Q: The target is an AAA ATPase from the Terrabacteria group, possibly a single domain of it: MIISEVSQGQKAPYSVSGTVLTVGTVAIDLQERQQSVQNVVNVCLDNQLQTMAEGLGAWYVATIVIPPRQRQLTPTGELDEDENEIMTEIGLPLDTNRVELRLWGLPQAYNQESIPEESNEEVSE

The starting minibinder is: DDDDDDDDDFEELIEQLLQYIKEFFEKLKELGEDPEAVQAQFQELQAAVQSSYYRKDYKQLKEMKKNFENLLEEFVKELQ

Modelled complex:
Amino acid sequence: MIISEVSQGQKAPYSVSGTVLTVGTVAIDLQERQQSVQNVVNVCLDNQLQTMAEGLGAWYVATIVIPPRQRQLTPTGELDEDENEIMTEIGLPLDTNRVELRLWGLPQAYNQESIPEESNEEVSE
Amino acid sequence: DDDDDDDDDFEELIEQLLQYIKEFFEKLKELGEDPEAVQAQFQELQAAVQSSYYRKDYKQLKEMKKNFENLLEEFVKELQ
Repeated sequence: MIISEVSQGQKAPYSVSGTVLTVGTVAIDLQERQQSVQNVVNVCLDNQLQTMAEGLGAWYVATIVIPPRQRQLTPTGELDEDENEIMTEIGLPLDTNRVELRLWGLPQAYNQESIPEESNEEVSE
Repeated sequence: DDDDDDDDDFEELIEQLLQYIKEFFEKLKELGEDPEAVQAQFQELQAAVQSSYYRKDYKQLKEMKKNFENLLEEFVKELQ
């Protein structure tokens, strides 16, 4: 997997298991998303900068660039009317090494949300 | 093409949406977010809006505008 850091700051954690990429709390099956053309999937924070979800949102967390499906011409074993070999295209499995993951830095507000009310009340003295 | 003078309305929609996005990110800088991170986020979201406009995805653009408009109102309330 090709990793690019777009901006400074703490990045969301990510992991790959088989063809599934997990970014923060969002899991994306890269093979299911692969198309005949490049497919770009974004993970963003919501309006309150708290919840990650796939799609456009208030703050980019990750952009996943899934390359087009590779294809291979393969003989069918049959001949056409002119005795030329009949060929077919077979789609190849996703090579996750060709997937690019672009990471933005998380906002400061995201890092501070884990204990919202109780911390504020205790600090207020 | 009889949907309704989309081109004129959507030029104004885009200008308003980009203005709301700009104000949102300016508020984030006022709240202490890193200016370089904010700039990178703004540039990427601006590009996404322009791409959606080029593709005539007006429903998405209207939803984005409403979301950012509401978000700015929430930020104003929280700053009080």

A: All structures and effects on binding described here are computed, not measured.

Q: What does p.Leu28Gly/p.Ala37Pro/p.Leu71Met do? Binder Leu28 (helix 1) touches target Leu49 and Trp59, binder Ala37 (helix 2) touches that same tryptophan, and binder Leu71 (helix 3) meets target Asn47.

A: This mutant is predicted to be strongly deleterious, with no reliable binding arrangement. Glycine removes a hydrophobic side chain, and both glycine and proline can destabilize helices, so several causes are plausible.

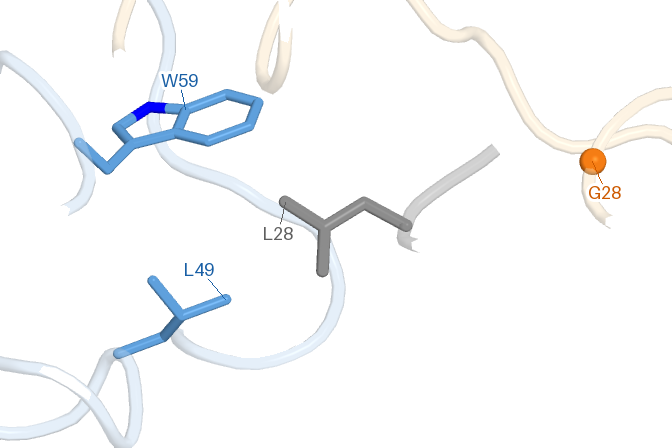
p.Leu28Gly near target Leu49 and Trp59, overlaid on the template's pose, with the old side chain gray, the new orange and target residues blue. Each close-up shows one of several predicted models, with close polar atoms joined by dashes; the text goes by what most predictions agree on, which may be fewer bonds.

Q: And p.Gln60Phe/p.Glu74Asp? In binder helix 3, Gln60 grazes target Leu56 and Glu74 grazes target Gln48.

A: The predicted effect is neutral, so the template stays. Binder Phe60 rests against target Leu56, binder Asp74 remains marginal, and binder Leu71 gains target Ala58. These contacts may be too peripheral to matter much.

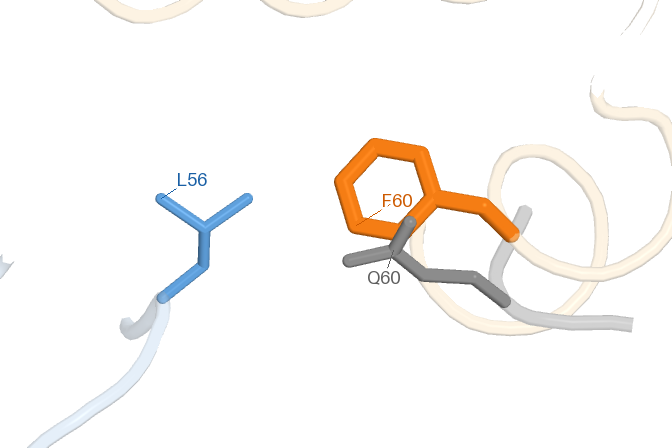
p.Gln60Phe beside target Leu56.

Q: What about p.Leu28Tyr/p.Gln41Asn? Binder Leu28 touches target Leu49 and Trp59. Binder Gln41, in helix 2, lies against target Trp59, Tyr60 and Trp104 and hydrogen-bonds to the Tyr60 backbone.

A: The pair is predicted to be deleterious. Binder Tyr28 keeps leucine's partners, while Asn41 keeps the hydrogen bond but packs only against target Trp59. The lost packing or tyrosine's bulk could be responsible.

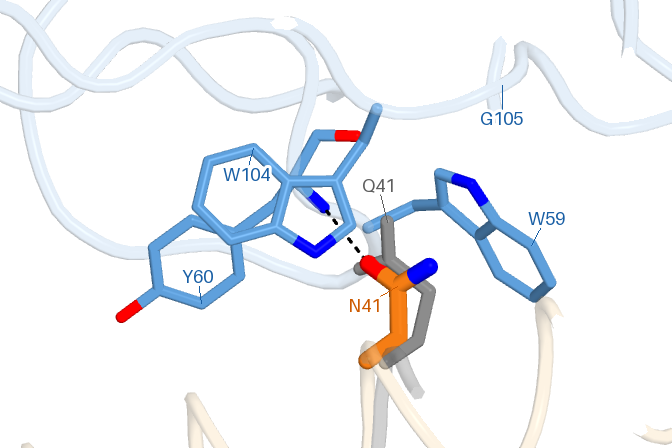
p.Gln41Asn among target Trp59, Tyr60 and Trp104.

Q: How does p.Phe25Leu/p.Leu71His fare? Binder Phe25, in helix 1, sits against target Trp59, and binder Leu71 against target Asn47.

A: It is predicted to be highly deleterious, and the binder cannot be placed with confidence. Losing aromatic packing against the tryptophan may hurt, as may making binder position 71 more polar.

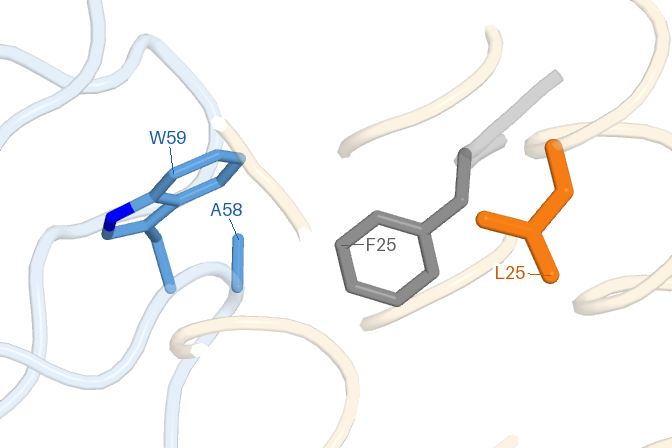
p.Phe25Leu near target Ala58 and Trp59, overlaid on the template's pose.

Q: Take p.Val38Ile/p.Gln60Glu/p.Leu71Asp. Binder Val38 (helix 2) contacts target Trp59, binder Gln60 brushes target Leu56, and binder Leu71 meets target Asn47.

A: A large deleterious effect is predicted. The binder sits differently, and none of the new residues holds a consistent target contact. Replacing leucine with a charge, or crowding the tryptophan, could disfavor the original arrangement.

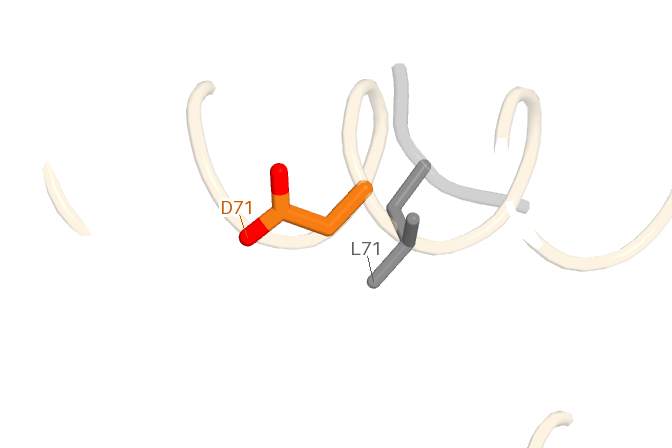
p.Leu71Asp, with the old binder overlaid on the new pose and no target residue close enough to draw.

Q: What of p.Glu33Val/p.Ala48Val? Binder Glu33, in a loop, lies against target Pro107 and Gln108 and hydrogen-bonds to the backbone of target Gln108 and Ala109. Binder Ala48, in helix 2, touches target Leu56.

A: These substitutions are predicted to be severely deleterious, leaving no dependable pose. Valine's side chain cannot make glutamate's hydrogen bonds, and it also suits a helix less well than alanine.

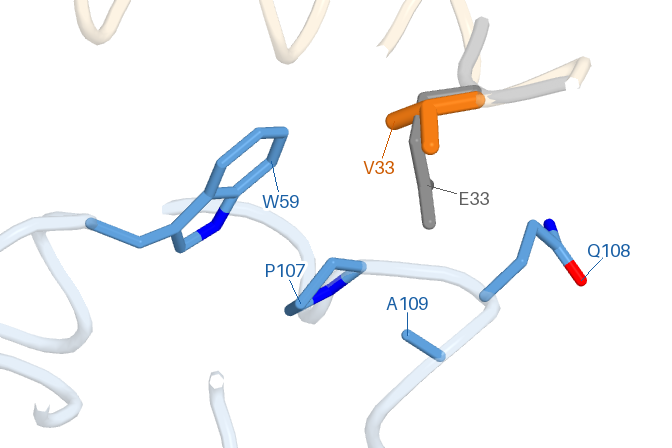
p.Glu33Val near target Pro107, Gln108 and Ala109, overlaid on the template's pose.

Q: And p.Phe25Met/p.Glu33Gln? Binder Phe25 contacts target Trp59, while binder Glu33 bonds to the backbone of target Gln108 and Ala109.

A: The prediction is strongly deleterious, with the binder's placement uncertain. Glutamine has glutamate's shape but no charge, and may hold backbone NH groups less well. The missing phenylalanine ring could equally be the cause.

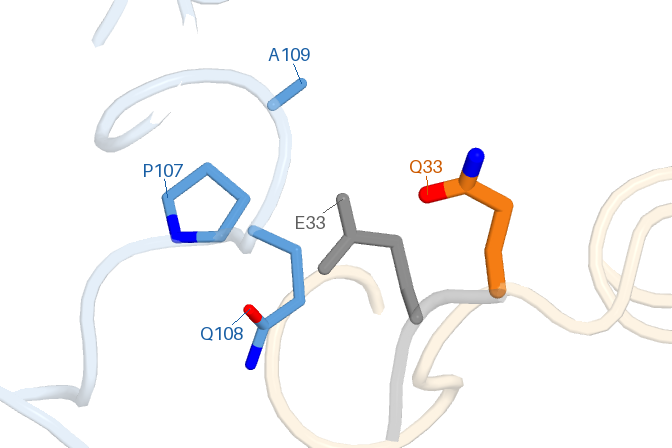
p.Glu33Gln near target Pro107, Gln108 and Ala109, overlaid on the template's pose.

Q: What happens with p.Glu33Tyr/p.Val38Ser? Binder Glu33 engages target Pro107 through Ala109, and binder Val38 touches target Trp59.

A: No credible complex emerges, and the mutant is predicted to be highly deleterious. Tyrosine probably cannot reproduce the carboxylate's bonds, and serine offers the tryptophan little nonpolar surface.

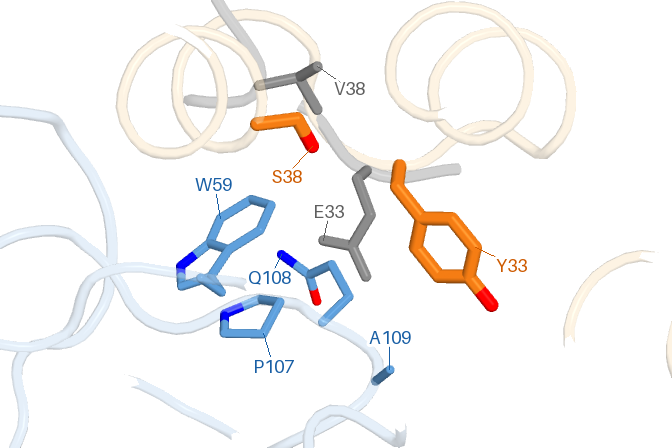
p.Glu33Tyr/p.Val38Ser near target Trp59, Pro107, Gln108 and Ala109, overlaid on the template's pose.

Q: Consider p.Glu33Leu/p.Gln41Val/p.Leu45Tyr. Binder Glu33 and Gln41 both hydrogen-bond to target backbone, and binder Leu45, in helix 2, leans on target Tyr60.

A: The combination is predicted to be severely deleterious and yields no trustworthy pose. Neither leucine nor valine can make those side-chain hydrogen bonds, and tyrosine may crowd the interface.

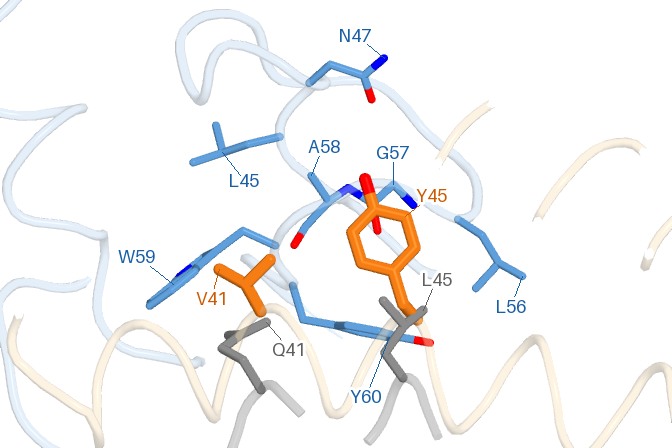
p.Gln41Val/p.Leu45Tyr near target Ala58, Trp59 and Tyr60, overlaid on the template's pose.

Q: What about p.Glu33Ala/p.Gln41His/p.Met64Glu? Binder Glu33 bonds to target Gln108 and Ala109, binder Gln41 bonds to target Tyr60, and binder Met64 (helix 3) skims target Leu56.

A: Predictions make it strongly deleterious, with no well-defined docking. Alanine drops the loop's hydrogen bonds, histidine may fit poorly where an amide sat, and the new glutamate puts charge near a hydrophobic residue.

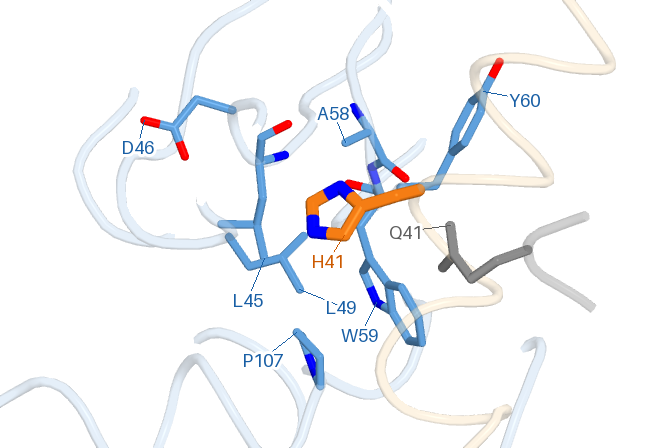
p.Gln41His near target Trp59 and Tyr60, overlaid on the template's pose.

Q: And p.Leu28Ile/p.Glu33Arg/p.Leu45Ala? Binder Leu28 touches target Leu49 and Trp59, binder Glu33 engages target Pro107 through Ala109, and binder Leu45 touches target Tyr60.

A: This too is predicted to be highly deleterious, without a reliable pose. Arginine donates hydrogen bonds where an acceptor seems needed. Every mutant lacking binder Glu33 has lost its pose, though always with other substitutions present.

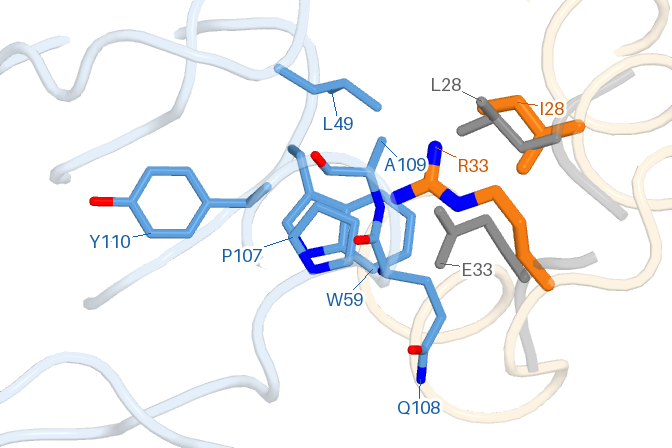
p.Glu33Arg/p.Leu28Ile near target Leu49, Trp59 and Pro107 through Ala109, overlaid on the template's pose.

Q: How does p.Ala37Gln/p.Gln41Asn/p.Leu71Ile fare? Binder Ala37 touches target Trp59, binder Gln41 lies among target Trp59, Tyr60 and Trp104, and binder Leu71 meets target Asn47.

A: It is predicted to be beneficial and becomes the template. Binder Gln37 keeps the tryptophan contact and hydrogen-bonds to the backbone of target Gln8, Gly105 and Leu106. Binder Asn41 touches target Trp59 and Trp104 and retains the Tyr60 backbone bond, while binder Ile71 still meets target Asn47.

Glutamine's reach to loops that alanine missed is a plausible explanation, although no substitution is isolated. Binder Asn41 evidently can work, which casts some suspicion on Tyr28 in the earlier pair.

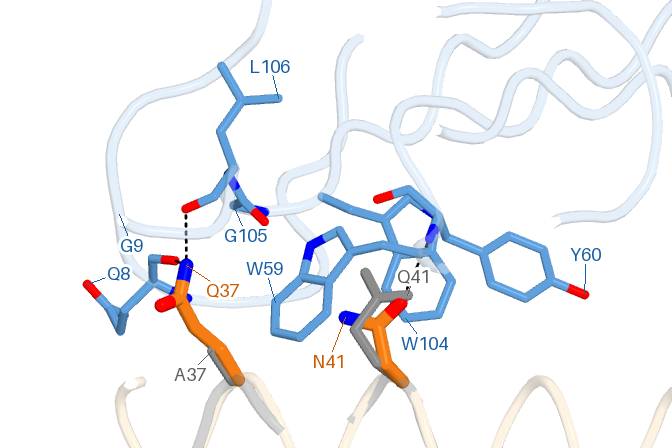
p.Ala37Gln/p.Gln41Asn among target Gln8, Trp59, Tyr60, Trp104, Gly105 and Leu106.

Q: What does p.Ala48Asp/p.Glu78Met do? Binder Ala48 touches target Leu56, and binder Glu78, in helix 3, has no lasting target contact.

A: A large beneficial effect is predicted, making this the new template. Binder Asp48 stays against target Leu56 and adds a hydrogen bond to target Tyr60, whose hydroxyl suits a carboxylate. Binder Met78 makes no consistent contact, so aspartate is the likelier contributor, though an indirect effect of methionine remains possible.

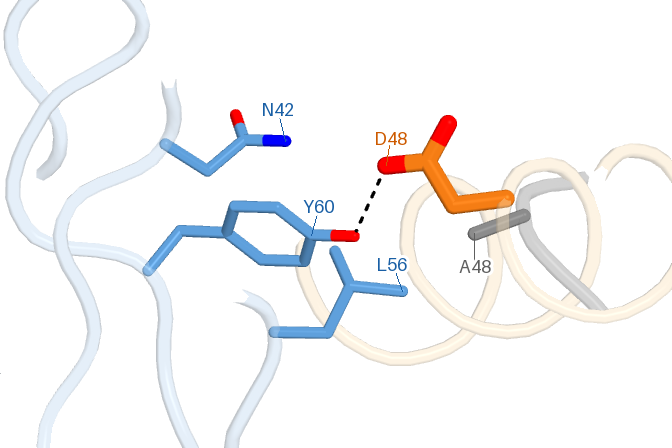
p.Ala48Asp with target Asn42, Leu56 and Tyr60.

Q: What of p.Asn41Gln/p.Ser51Thr/p.Asn67Val? Binder Asn41 touches target Trp59 and Trp104 and bonds to the Tyr60 backbone. Binder Ser51 (helix 2) has no stable contact, and binder Asn67 (helix 3) grazes target Asn47.

A: The mutant is predicted to be strongly deleterious. Binder Gln41 keeps those contacts and adds packing against target Tyr60, binder Thr51 stays uninvolved, and binder Val67 reaches target Leu56. Binder Ile71 and Glu74 gain target Ala58 and Asn47 respectively, but binder Asp48 leaves target Leu56. The longer glutamine may shift helix 2, though the contacts do not explain so large a drop.

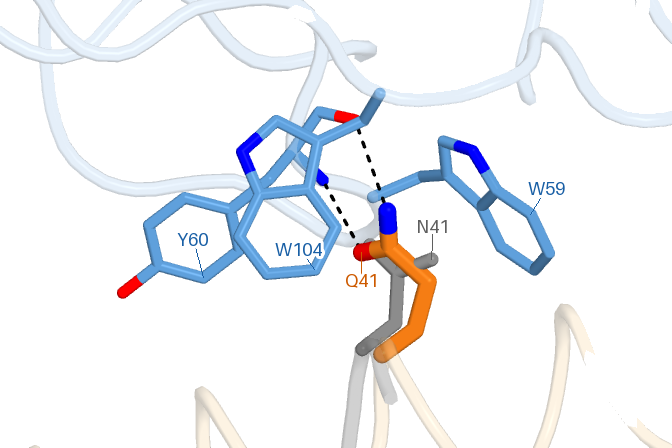
p.Asn41Gln among target Trp59, Tyr60 and Trp104.

Q: And p.Leu28Ala/p.Glu44Ala/p.Asp48Asn? Binder Leu28 touches target Leu49 and Trp59, binder Glu44 (helix 2) lies along target Tyr60 and Trp104, and binder Asp48 bonds to target Tyr60 beside Leu56.

A: Together they are predicted to be highly deleterious. Binder Ala44 keeps its partners, but Ala28 only brushes target Trp59, and binder Val38 loses that ring. Binder Asn48 retains target Leu56 without the hydrogen bond. New contacts nearby, including binder Glu33 with target Trp59, apparently cannot offset the thinner packing and missing bond.

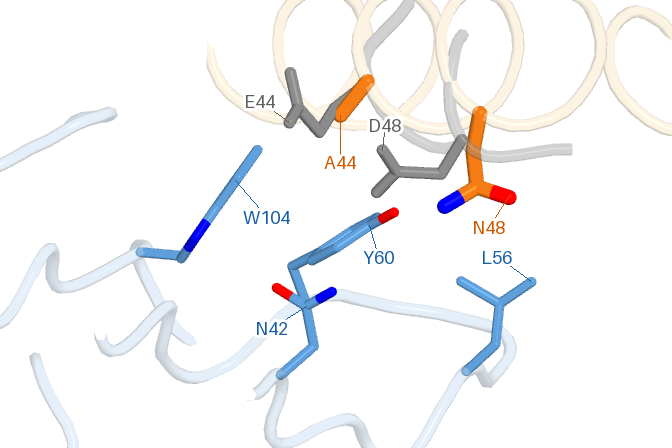
p.Glu44Ala/p.Asp48Asn near target Leu56, Tyr60 and Trp104.

Q: What happens with p.Asn41Gln/p.Leu45Arg? Binder Asn41 touches target Trp59 and Trp104 and bonds to the Tyr60 backbone, while binder Leu45 leans on target Tyr60.

A: The predicted outcome is severely deleterious. Binder Arg45 keeps target Tyr60 and hydrogen-bonds to the backbone of target Gly57 and Ala58. Binder Gln41 keeps its bond but trades target Trp104 for Tyr60. Binder helix 3 gains contacts and Asp48 leaves target Leu56, just as in the other return to Gln41, hinting at a shared shift. Burying arginine's charge may also cost more than its bonds repay.

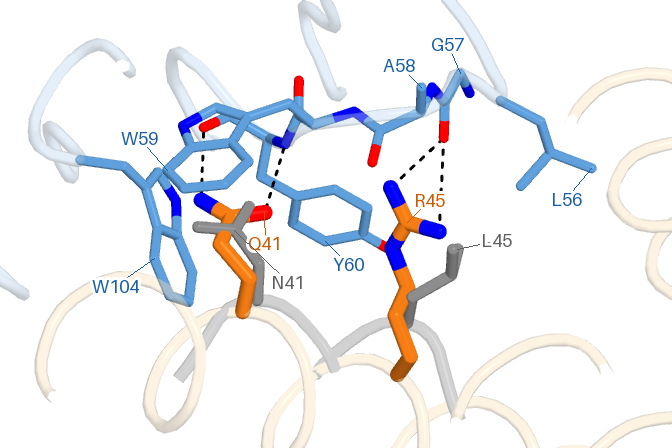
p.Asn41Gln/p.Leu45Arg near target Gly57, Ala58, Trp59, Tyr60 and Trp104.

Q: How about p.Glu44Gly/p.Leu45Arg/p.Phe75Leu? Binder Glu44 lies along target Tyr60 and Trp104, binder Leu45 touches target Tyr60, and binder Phe75 (helix 3) has no persistent target contact.

A: This is predicted to be strongly deleterious. Binder Gly44 hardly reaches the rings and Leu75 stays uninvolved, while Arg45 again bonds to target Gly57 and Ala58. Binder Asp48 gains a hydrogen bond to target Asn42 but leaves Leu56, binder Gln37 loses its bond to target Leu106, and binder Asn41 trades target Trp104 for Tyr60. Arginine may displace its neighbors, while glycine and the loss of phenylalanine could loosen the binder's fold.

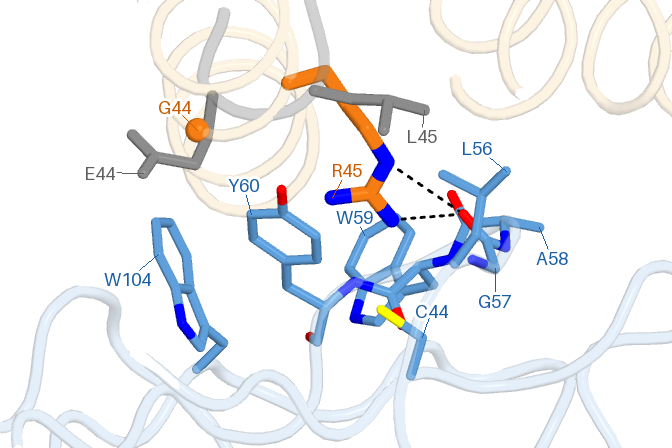
p.Leu45Arg/p.Glu44Gly near target Gly57, Ala58, Trp59, Tyr60 and Trp104.

Q: Which design is best overall?

A: The template carrying p.Ala37Gln/p.Gln41Asn/p.Ala48Asp/p.Leu71Ile/p.Glu78Met is predicted to bind far better than the start, with a confidently modelled interface. Its sequence is: DDDDDDDDDFEELIEQLLQYIKEFFEKLKELGEDPEQVQANFQELQADVQSSYYRKDYKQLKEMKKNFENILEEFVKMLQ

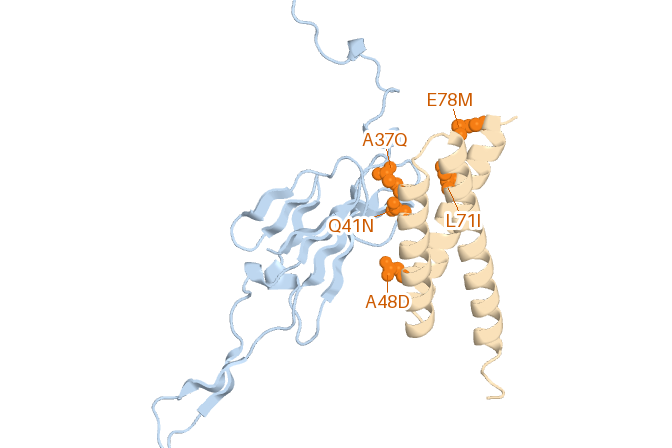
The whole final complex, with the target pale blue, the binder pale orange and side chains that differ from the start as orange spheres.

Q: What does this target want from a binder?

A: The predictions favor nonpolar cover for the target's strand residues Ala58, Trp59 and Tyr60. On the binder, Phe25, Leu28 and Val38 surround the tryptophan, Phe24 and Phe68 meet the alanine, and Leu45 and the long side chain of Glu44 meet the tyrosine. Leucine or isoleucine suits binder position 71, beside target Asn47.

Around that patch, they favor well-placed polar groups. Binder Glu33 bonds to the backbone of target Gln108 and Ala109, binder Gln37 to that of target Gln8 and Leu106, and binder Asn41 to that of target Tyr60. Binder Asp48 adds a further bond to that tyrosine.

They disfavor replacing binder Glu33, shrinking the hydrophobic side chains around target Trp59, and putting glycine or proline in the binder's helices. Arginine at binder position 45, histidine or aspartate at 71, and restoring Gln41 in the improved template also fare poorly. Since every mutant combines substitutions, these individual preferences remain inferences.